Side-chain edits in a nanobody against an AP2 domain-containing protein

The target is an AP2 domain-containing protein from Hylemonella gracilis, possibly a single domain of it.

Target sequence: MNIHLENAFPVGKYLVSPLTRQTESGRYTAHVSIRSGRGQATHDRVLGFFPEFGTRESALQYAAVEGQRWLSQRHCNA

Starting nanobody, numbered sequentially along the chain: QVQLQESGGGLVQPGGSLRLSCAASGTTVGNLILGWYRQAPGKERELVASIAFDDYTYYAESVEGRFTISRDNVKNTLYLQMNSLKPEDTAMYYCRDFIRGSWGQGTQVTVSS

This is the structural model for those sequences.
Amino acid sequence: MNIHLENAFPVGKYLVSPLTRQTESGRYTAHVSIRSGRGQATHDRVLGFFPEFGTRESALQYAAVEGQRWLSQRHCNA
Amino acid sequence: QVQLQESGGGLVQPGGSLRLSCAASGTTVGNLILGWYRQAPGKERELVASIAFDDYTYYAESVEGRFTISRDNVKNTLYLQMNSLKPEDTAMYYCRDFIRGSWGQGTQVTVSS
Repeated sequence: MNIHLENAFPVGKYLVSPLTRQTESGRYTAHVSIRSGRGQATHDRVLGFFPEFGTRESALQYAAVEGQRWLSQRHCNA
Repeated sequence: QVQLQESGGGLVQPGGSLRLSCAASGTTVGNLILGWYRQAPGKERELVASIAFDDYTYYAESVEGRFTISRDNVKNTLYLQMNSLKPEDTAMYYCRDFIRGSWGQGTQVTVSS
């Protein structure tokens, strides 16, 4: 089984990339890379989440939703 | 598995309009982060428009103001309304599920006099 670095999708000026890796027990971790460009620099942040998932798709879905939610909270207030 | 099927492409004159459809099966479009890509001959696929959580939309600069992405959860269908079409919009158009990485087969849009 290949671990896929999934395609990024834009949220405003940010690029949100959900990520997953299969653990030794066969479960899937959830992480999200959030990348922004500002002037001449790019800033990358990776968020990791505690839940693990039974499928690659559920981990990626969780990461995508939580990544976008994280960005929304920063716009409205932390 | 999620399956995606595009339709609605065709030959159209500059200034014309088309509406592309992407029918999804295997899940609901409301649970998907979806996008439209296009690929002109000899070029890489490029993201044209996307719709994400809470119907958050994105458009490439080249199509902003002319194209509108939307989805209909009842019909389980993603749409791309394309207005004011230009010859540079000529390409194969694909819908994609960002989470599962699924692609449709594509639908050709040709803008020519």

All structures and binding effects described here are computed predictions, and none comes from experiment.

The first variant carries Tyr56Met in the binder's CDR2, where the tyrosine rests against the target's Val11 and Gly12 and hydrogen-bonds to the Gly12 backbone. With this edit, the predicted association seems to deteriorate, and the starting sequence remains the working design. No reliable binding arrangement emerges. Methionine gives up the hydroxyl and replaces a rigid ring with a flexible chain, and either change may contribute.

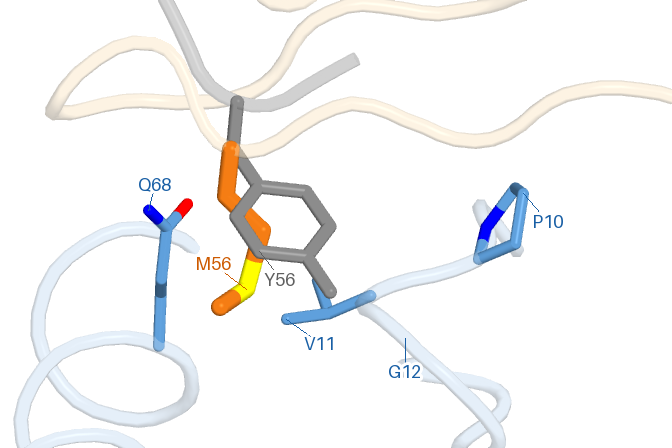
Tyr56Met near the target's Val11 and Gly12, with the old side chain in gray, the new one in orange and target residues in blue. Throughout, dashed lines are the polar contacts of just the one model drawn; some don't hold up in repeat predictions, and the text doesn't count them.

Ser50Asn in CDR2 comes together with Phe98Val in CDR3. The serine grazes the target's Pro10, while the phenylalanine lies against its Ala8 and Phe9. The predicted effect on affinity is strongly detrimental, and both edits are dropped. The binder's position becomes uncertain. Valine may be too short to cover what the ring covered, but the asparagine could share the blame.

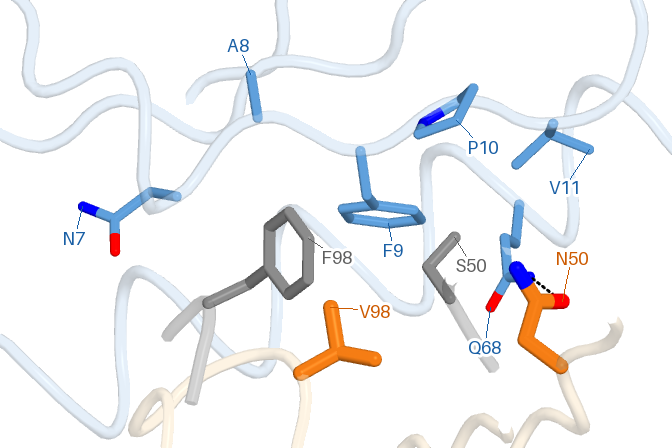
Ser50Asn and Phe98Val with the target's Ala8, Phe9 and Pro10.

Phe53Glu alters a CDR2 residue that leans on Val65 and Gln68 in the target's helix and hydrogen-bonds to Gln68 through its own backbone. Given this edit, the model expects greatly diminished binding, so Phe53 stays. The variant has no dependable placement. Glutamate could in principle keep a backbone bond, which points to the loss of the nonpolar ring, or the arrival of a charge beside Val65, as the likely cost.

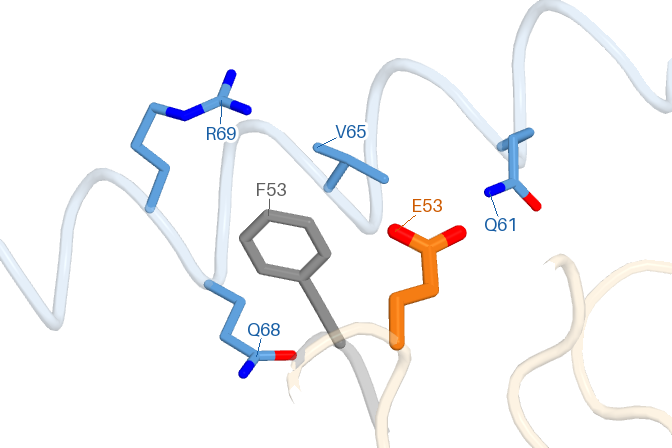
Phe53Glu laid onto the earlier design's pose, near the target's Val65 and Gln68.

Phe53Ser and Tyr56Gly together remove two CDR2 rings, one from the target's Val65 and Gln68 and the other from its Val11 and Gly12. With this pair, the modelled association deteriorates sharply, and the working design is unchanged. The complex is poorly defined. Both replacements probably leave too little side chain to meet the target, although their separate effects are unknown.

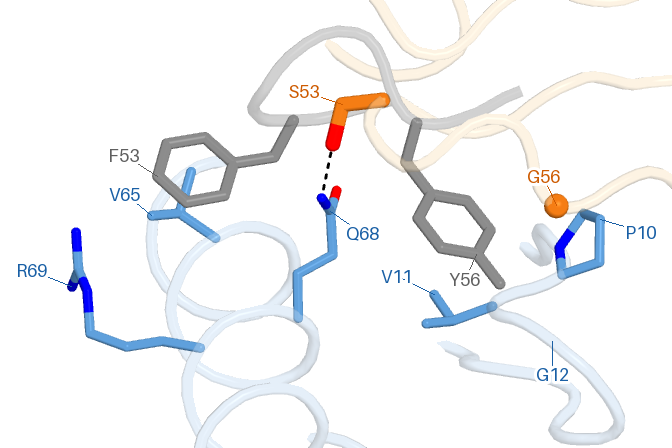
Phe53Ser and Tyr56Gly with the target's Val11, Gly12, Val65 and Gln68.

Thr28Ser changes a CDR1 residue with no consistent target contact, and Tyr56Glu again replaces the ring beside the target's Val11 and Gly12. The computed effect on affinity is detrimental, and neither edit is kept. The new contacts cannot be read with confidence. Glutamate is the likelier cause, since it brings a flexible, charged chain to a largely nonpolar patch, but it is not tested alone.

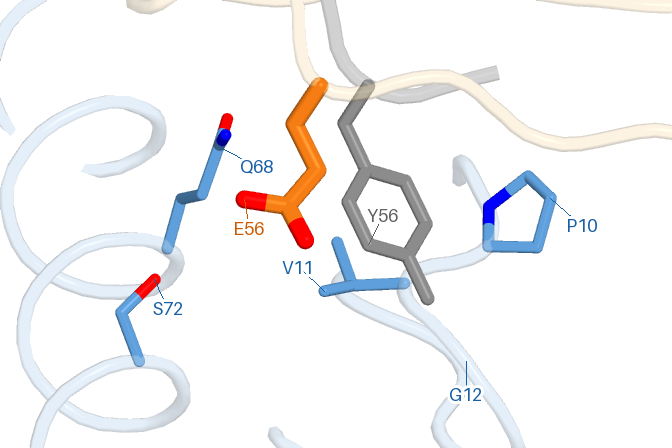
Tyr56Glu near the target's Pro10, Val11 and Gly12.

Arg96Tyr and Gly101Tyr add two rings to CDR3. The arginine only brushes the target's Asn7, and the glycine has no lasting partner. Given these edits, the model expects much weaker binding, and both are discarded. It finds no convincing way to seat the binder. The old contacts explain little here, though two bulky tyrosines might crowd the loop or change its shape.

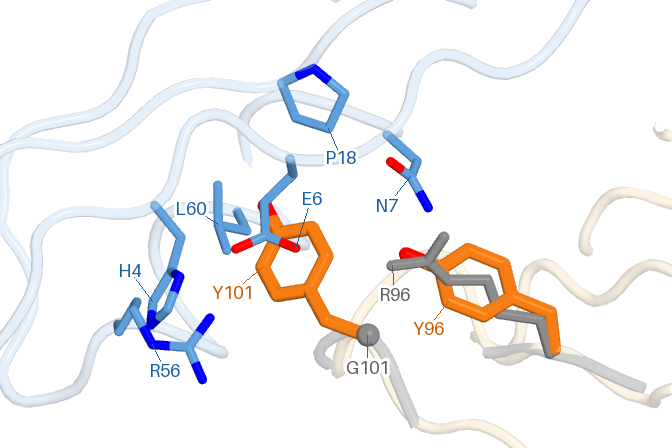
Arg96Tyr and Gly101Tyr laid onto the earlier design's pose, near the target's Glu6 and Asn7.

Tyr58His changes the CDR2 ring that sits against the target's Pro10, while Gly101Ser gives a side chain to the unengaged CDR3 glycine. With these edits, the predicted association seems to improve, and the variant becomes the working design. His58 keeps the contact with Pro10, and Ser101 gains a hydrogen bond to the target's Asn7. Histidine still offers proline a flat face, and serine adds a polar link with little bulk. Both are plausible benefits, and the credit cannot be divided.

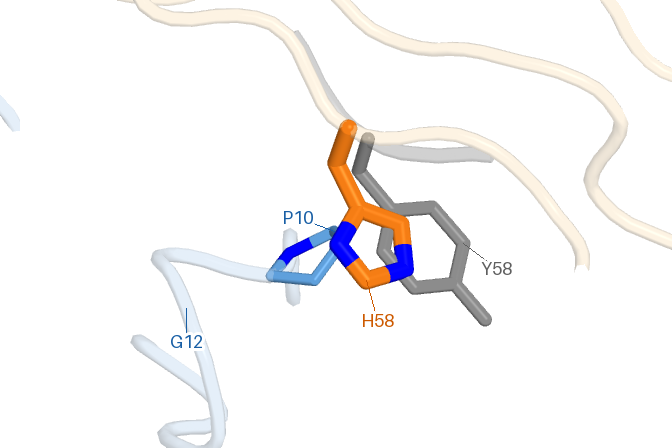
Tyr58His beside the target's Pro10 and Gly12.

Tyr56Val is made in this new background, where the binder's tyrosine still touches the target's Val11 and bonds to the Gly12 backbone. The predicted effect on affinity is beneficial, and Val56 joins the working design. The valine makes only light contact with the target's Val11 and Gln68, so the hydrogen bond is dispensable here. Contacts do not explain the gain. A short, branched side chain may steady the binder's own structure better than methionine or glutamate would, though those were tried in a different background.

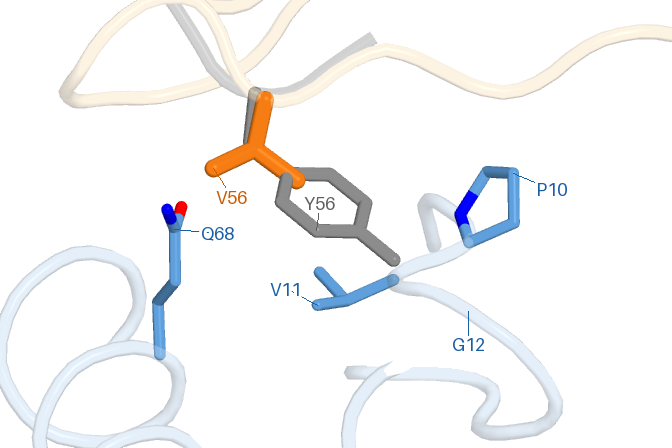
Tyr56Val with the target's Val11, Gly12 and Gln68.

Phe98Ala trims the CDR3 residue whose ring meets the target's Ala8 and Phe9 and whose backbone now bonds to Asn7. Given this edit, the model expects greatly diminished binding, and Phe98 is retained. No trustworthy complex is obtained. This single edit shows that position 98 matters in its own right, probably because a methyl group leaves most of the ring's nonpolar contact unfilled.

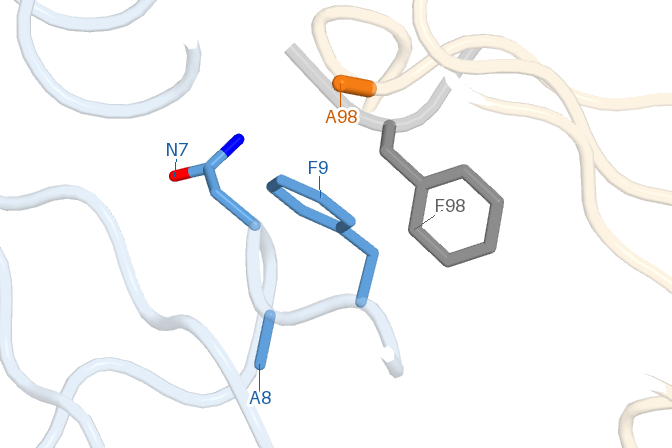
Phe98Ala laid onto the earlier design's pose, beside the target's Asn7, Ala8 and Phe9.

Ile99Tyr enlarges the next CDR3 residue, which nestles against Glu57, Leu60 and Gln61 on the target's helix and bonds to Asn7 through its backbone. With this edit, the modelled association deteriorates markedly, so isoleucine stays. The binder no longer settles into a clear position. A long, flat phenol probably fits poorly where a compact aliphatic group meets Leu60 and the carbon portions of its polar neighbours.

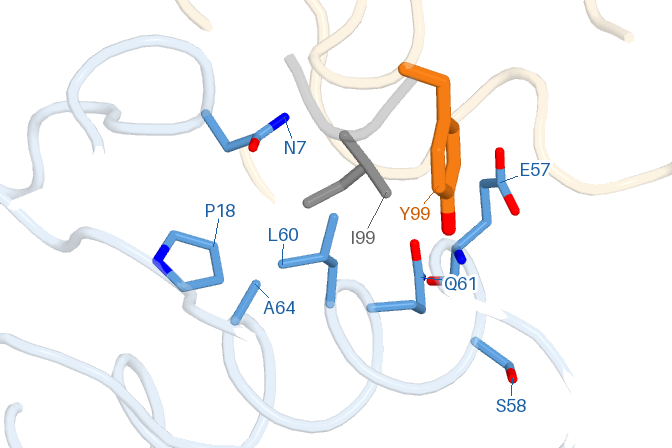
Ile99Tyr laid onto the earlier design's pose, near the target's Glu57, Leu60 and Gln61.

Ile33Gly removes a CDR1 side chain that touches the target's Phe9, and Ser101Asp replaces the serine that contacts its Glu6 and bonds to Asn7. The computed effect on affinity is strongly detrimental, and the pair is set aside. The binding geometry is unresolved. Glycine could uncover Phe9 and loosen the loop, while aspartate could repel Glu6, and either might be enough.

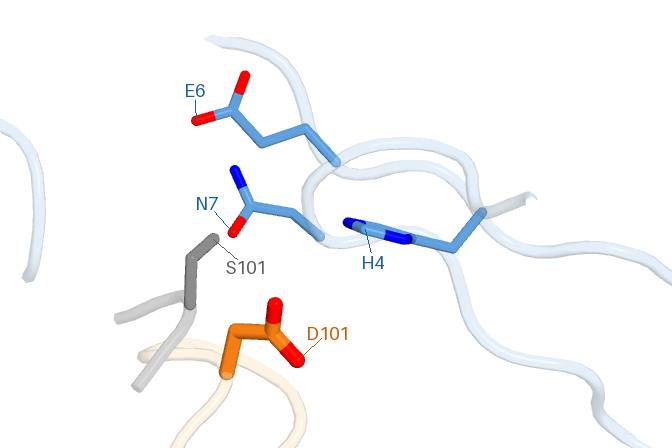
Ser101Asp near the target's His4, Glu6 and Asn7.

Phe98Pro returns to the binder residue that covers the target's Ala8 and Phe9 and makes a backbone bond to Asn7. Given this edit, the model expects far weaker binding, and the working design stands. The prediction yields no firm interface. Like alanine, proline lacks the aromatic surface. It also restricts the backbone and has no amide hydrogen, which may further disturb the approach to Asn7.

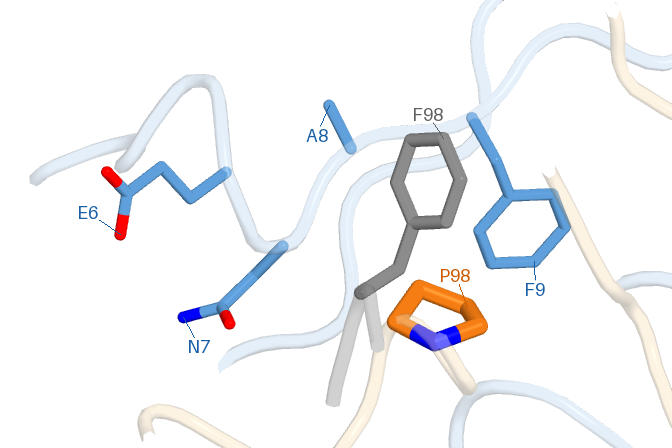
Phe98Pro with the target's Asn7, Ala8 and Phe9.

Ile33Leu exchanges the CDR1 residue against the target's Phe9 for its isomer. With this edit, the predicted association deteriorates severely, and leucine is not adopted. The model cannot place the binder with any assurance. Since size and hydrophobicity hardly change, shape is the likely issue: leucine branches farther from the backbone and may put its bulk where there is no room.

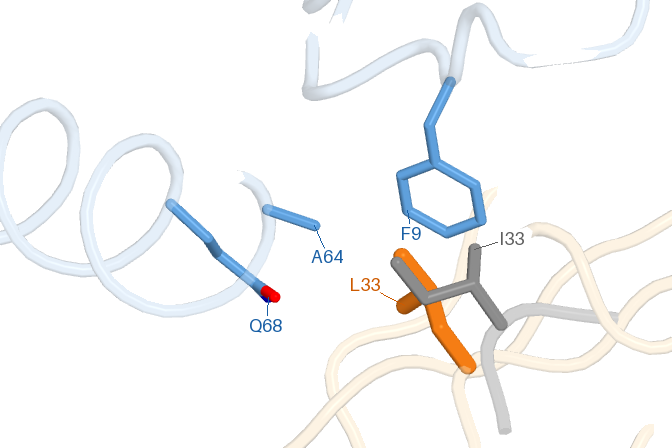
Ile33Leu near the target's Phe9, Ala64 and Gln68.

Ile33Pro puts a cyclic residue at the same point of contact with the target's Phe9. The predicted effect on affinity is beneficial, and the edit enters the working design. Pro33 still lies against Phe9, so the gain involves no new partner. Proline holds its nonpolar carbons close to the backbone, which glycine cannot supply and leucine carries farther out, and it may also stiffen CDR1 in a suitable shape.

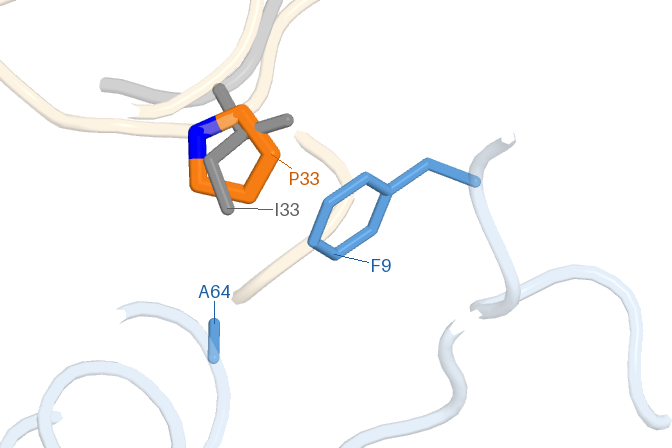
Ile33Pro beside the target's Phe9 and Ala64.

Val56Gln lengthens the CDR2 residue that just reaches the target's Val11 and Gln68. Given this edit, the model expects diminished binding, and valine is kept. Gln56 skims the same two residues and Gly12 as well, without forming a hydrogen bond. As with methionine and glutamate, a long, flexible chain seems to gain too little contact here to pay for being held in place.

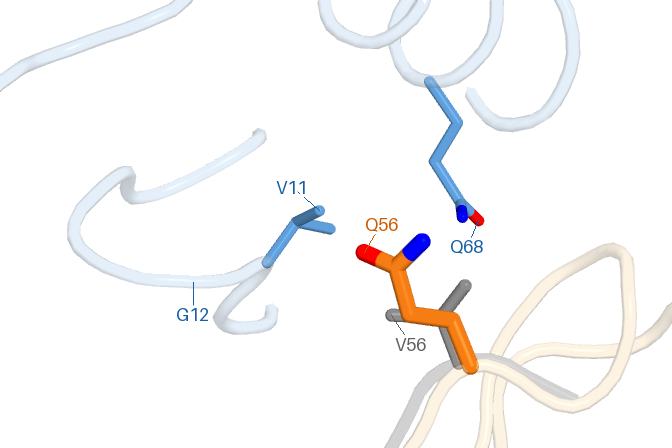
Val56Gln with the target's Val11, Gly12 and Gln68.

Ile99Thr makes the CDR3 residue against the target's Glu57, Leu60 and Gln61 smaller and more polar. With this edit, the computed association deteriorates steeply, and Ile99 remains. No well-defined complex results. Threonine keeps the branching of isoleucine but offers less nonpolar surface. Taken with the tyrosine result, this suggests that the site is particular about both size and chemistry.

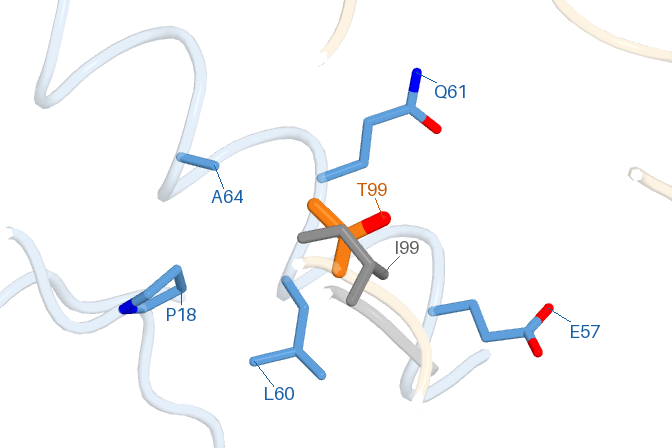
Ile99Thr near the target's Glu57, Leu60 and Gln61.

His58Glu replaces the CDR2 ring on the target's Pro10 with an acidic chain. The predicted effect on affinity is detrimental, so histidine stays. Yet Glu58 touches Pro10, Val11 and Gly12 and hydrogen-bonds to the Gly12 backbone. The wider reach does not account for the result. Stripping water from a carboxylate may cost more than the bond returns, and a ring may simply suit Pro10 better.

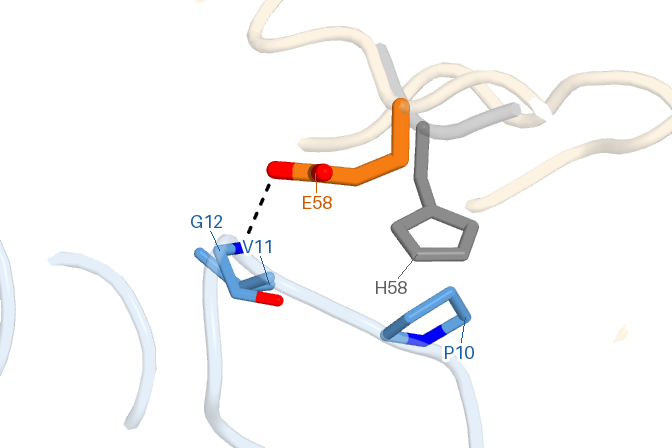
His58Glu with the target's Pro10, Val11 and Gly12.

Leu32Lys in CDR1 accompanies Phe98Leu in CDR3. The original leucine contacts the target's Gln61, and the phenylalanine spans its Asn7, Ala8 and Phe9. Given these edits, the model expects greatly diminished binding, and neither is carried forward. The binder's orientation is left in doubt. The result agrees with every other loss of the Phe98 ring, but the new charge at position 32 prevents a verdict on Leu98 alone.

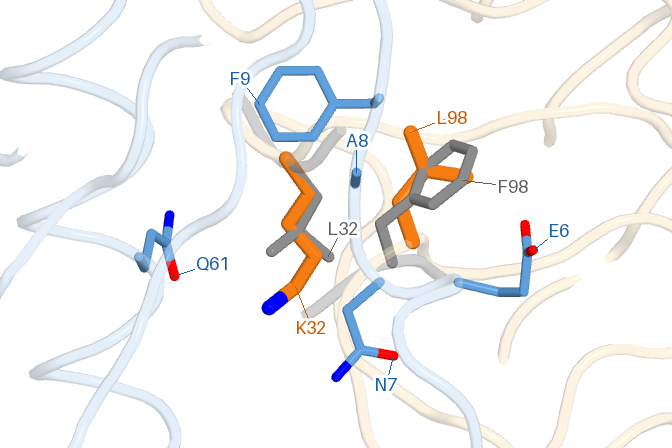
Leu32Lys and Phe98Leu laid onto the earlier design's pose, with the target's Asn7, Ala8, Phe9 and Gln61.

Leu32Pro alters the same CDR1 contact with the target's Gln61, and Arg96His changes a CDR3 residue that now lies along the target's Glu6 and bonds to its backbone. With this pair, the predicted association seems to improve, and both edits pass into the working design. Pro32 only grazes Gln61, while His96 keeps the bond to the Glu6 backbone but loses the broader contact. The binder's Phe53 also gains contact with the target's Gln61 and Ala64 and gives up Arg69. A small shift may seat that ring better on the helix, though neither edit can be singled out as the cause.

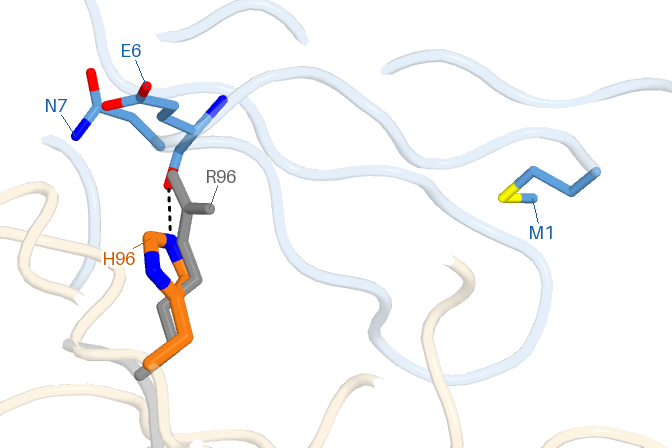
Arg96His near the target's Met1, Glu6 and Asn7.

This last working design is the best overall. It carries Leu32Pro, Ile33Pro, Tyr56Val, Tyr58His, Arg96His and Gly101Ser, has a confidently modelled interface, and is predicted to bind far better than the starting nanobody.

Final sequence: QVQLQESGGGLVQPGGSLRLSCAASGTTVGNPPLGWYRQAPGKERELVASIAFDDVTHYAESVEGRFTISRDNVKNTLYLQMNSLKPEDTAMYYCHDFIRSSWGQGTQVTVSS

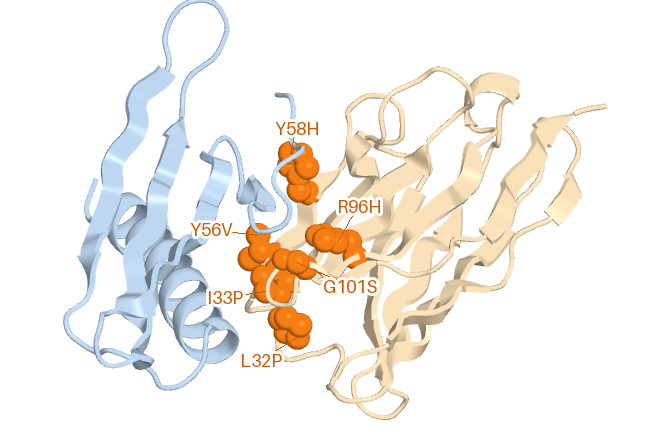
The whole final complex, with the target in pale blue, the binder in pale orange and the side chains that differ from the start as orange spheres.

The predictions favor a binder that covers two parts of this target, the loop and strand from Glu6 to Pro10 and the helix from Glu57 to Gln68. Three nonpolar binder residues appear to carry the interface: an aromatic Phe98 over the target's Asn7, Ala8 and Phe9, an aliphatic Ile99 against its Glu57, Leu60 and Gln61, and Phe53 along its Gln61, Ala64, Val65 and Gln68. Every variant that replaces one of them fares far worse.

Around these, the predictions favor compact side chains. The target's Phe9 is met by the binder's Pro33 and Ala52, and its Pro10 by the His58 ring and the framework residue Leu47. Valine is preferred at binder position 56, despite its slight contact. The polar edge of the site takes hydrogen bonds, from His96 to the target's Glu6 backbone and from Ser101 and the backbones of Phe98 and Ile99 to its Asn7. Pro32, His96 and Ser101 are supported only as members of paired edits.

The predictions disfavor leucine at binder position 33, long flexible chains at 56, glutamate at 53 or 58, and tyrosine or threonine at 99. Paired edits also cast doubt on added rings at 96 and 101 and on an acid near the target's Glu6. On this surface, the fit of a side chain appears to matter more than how many residues it reaches.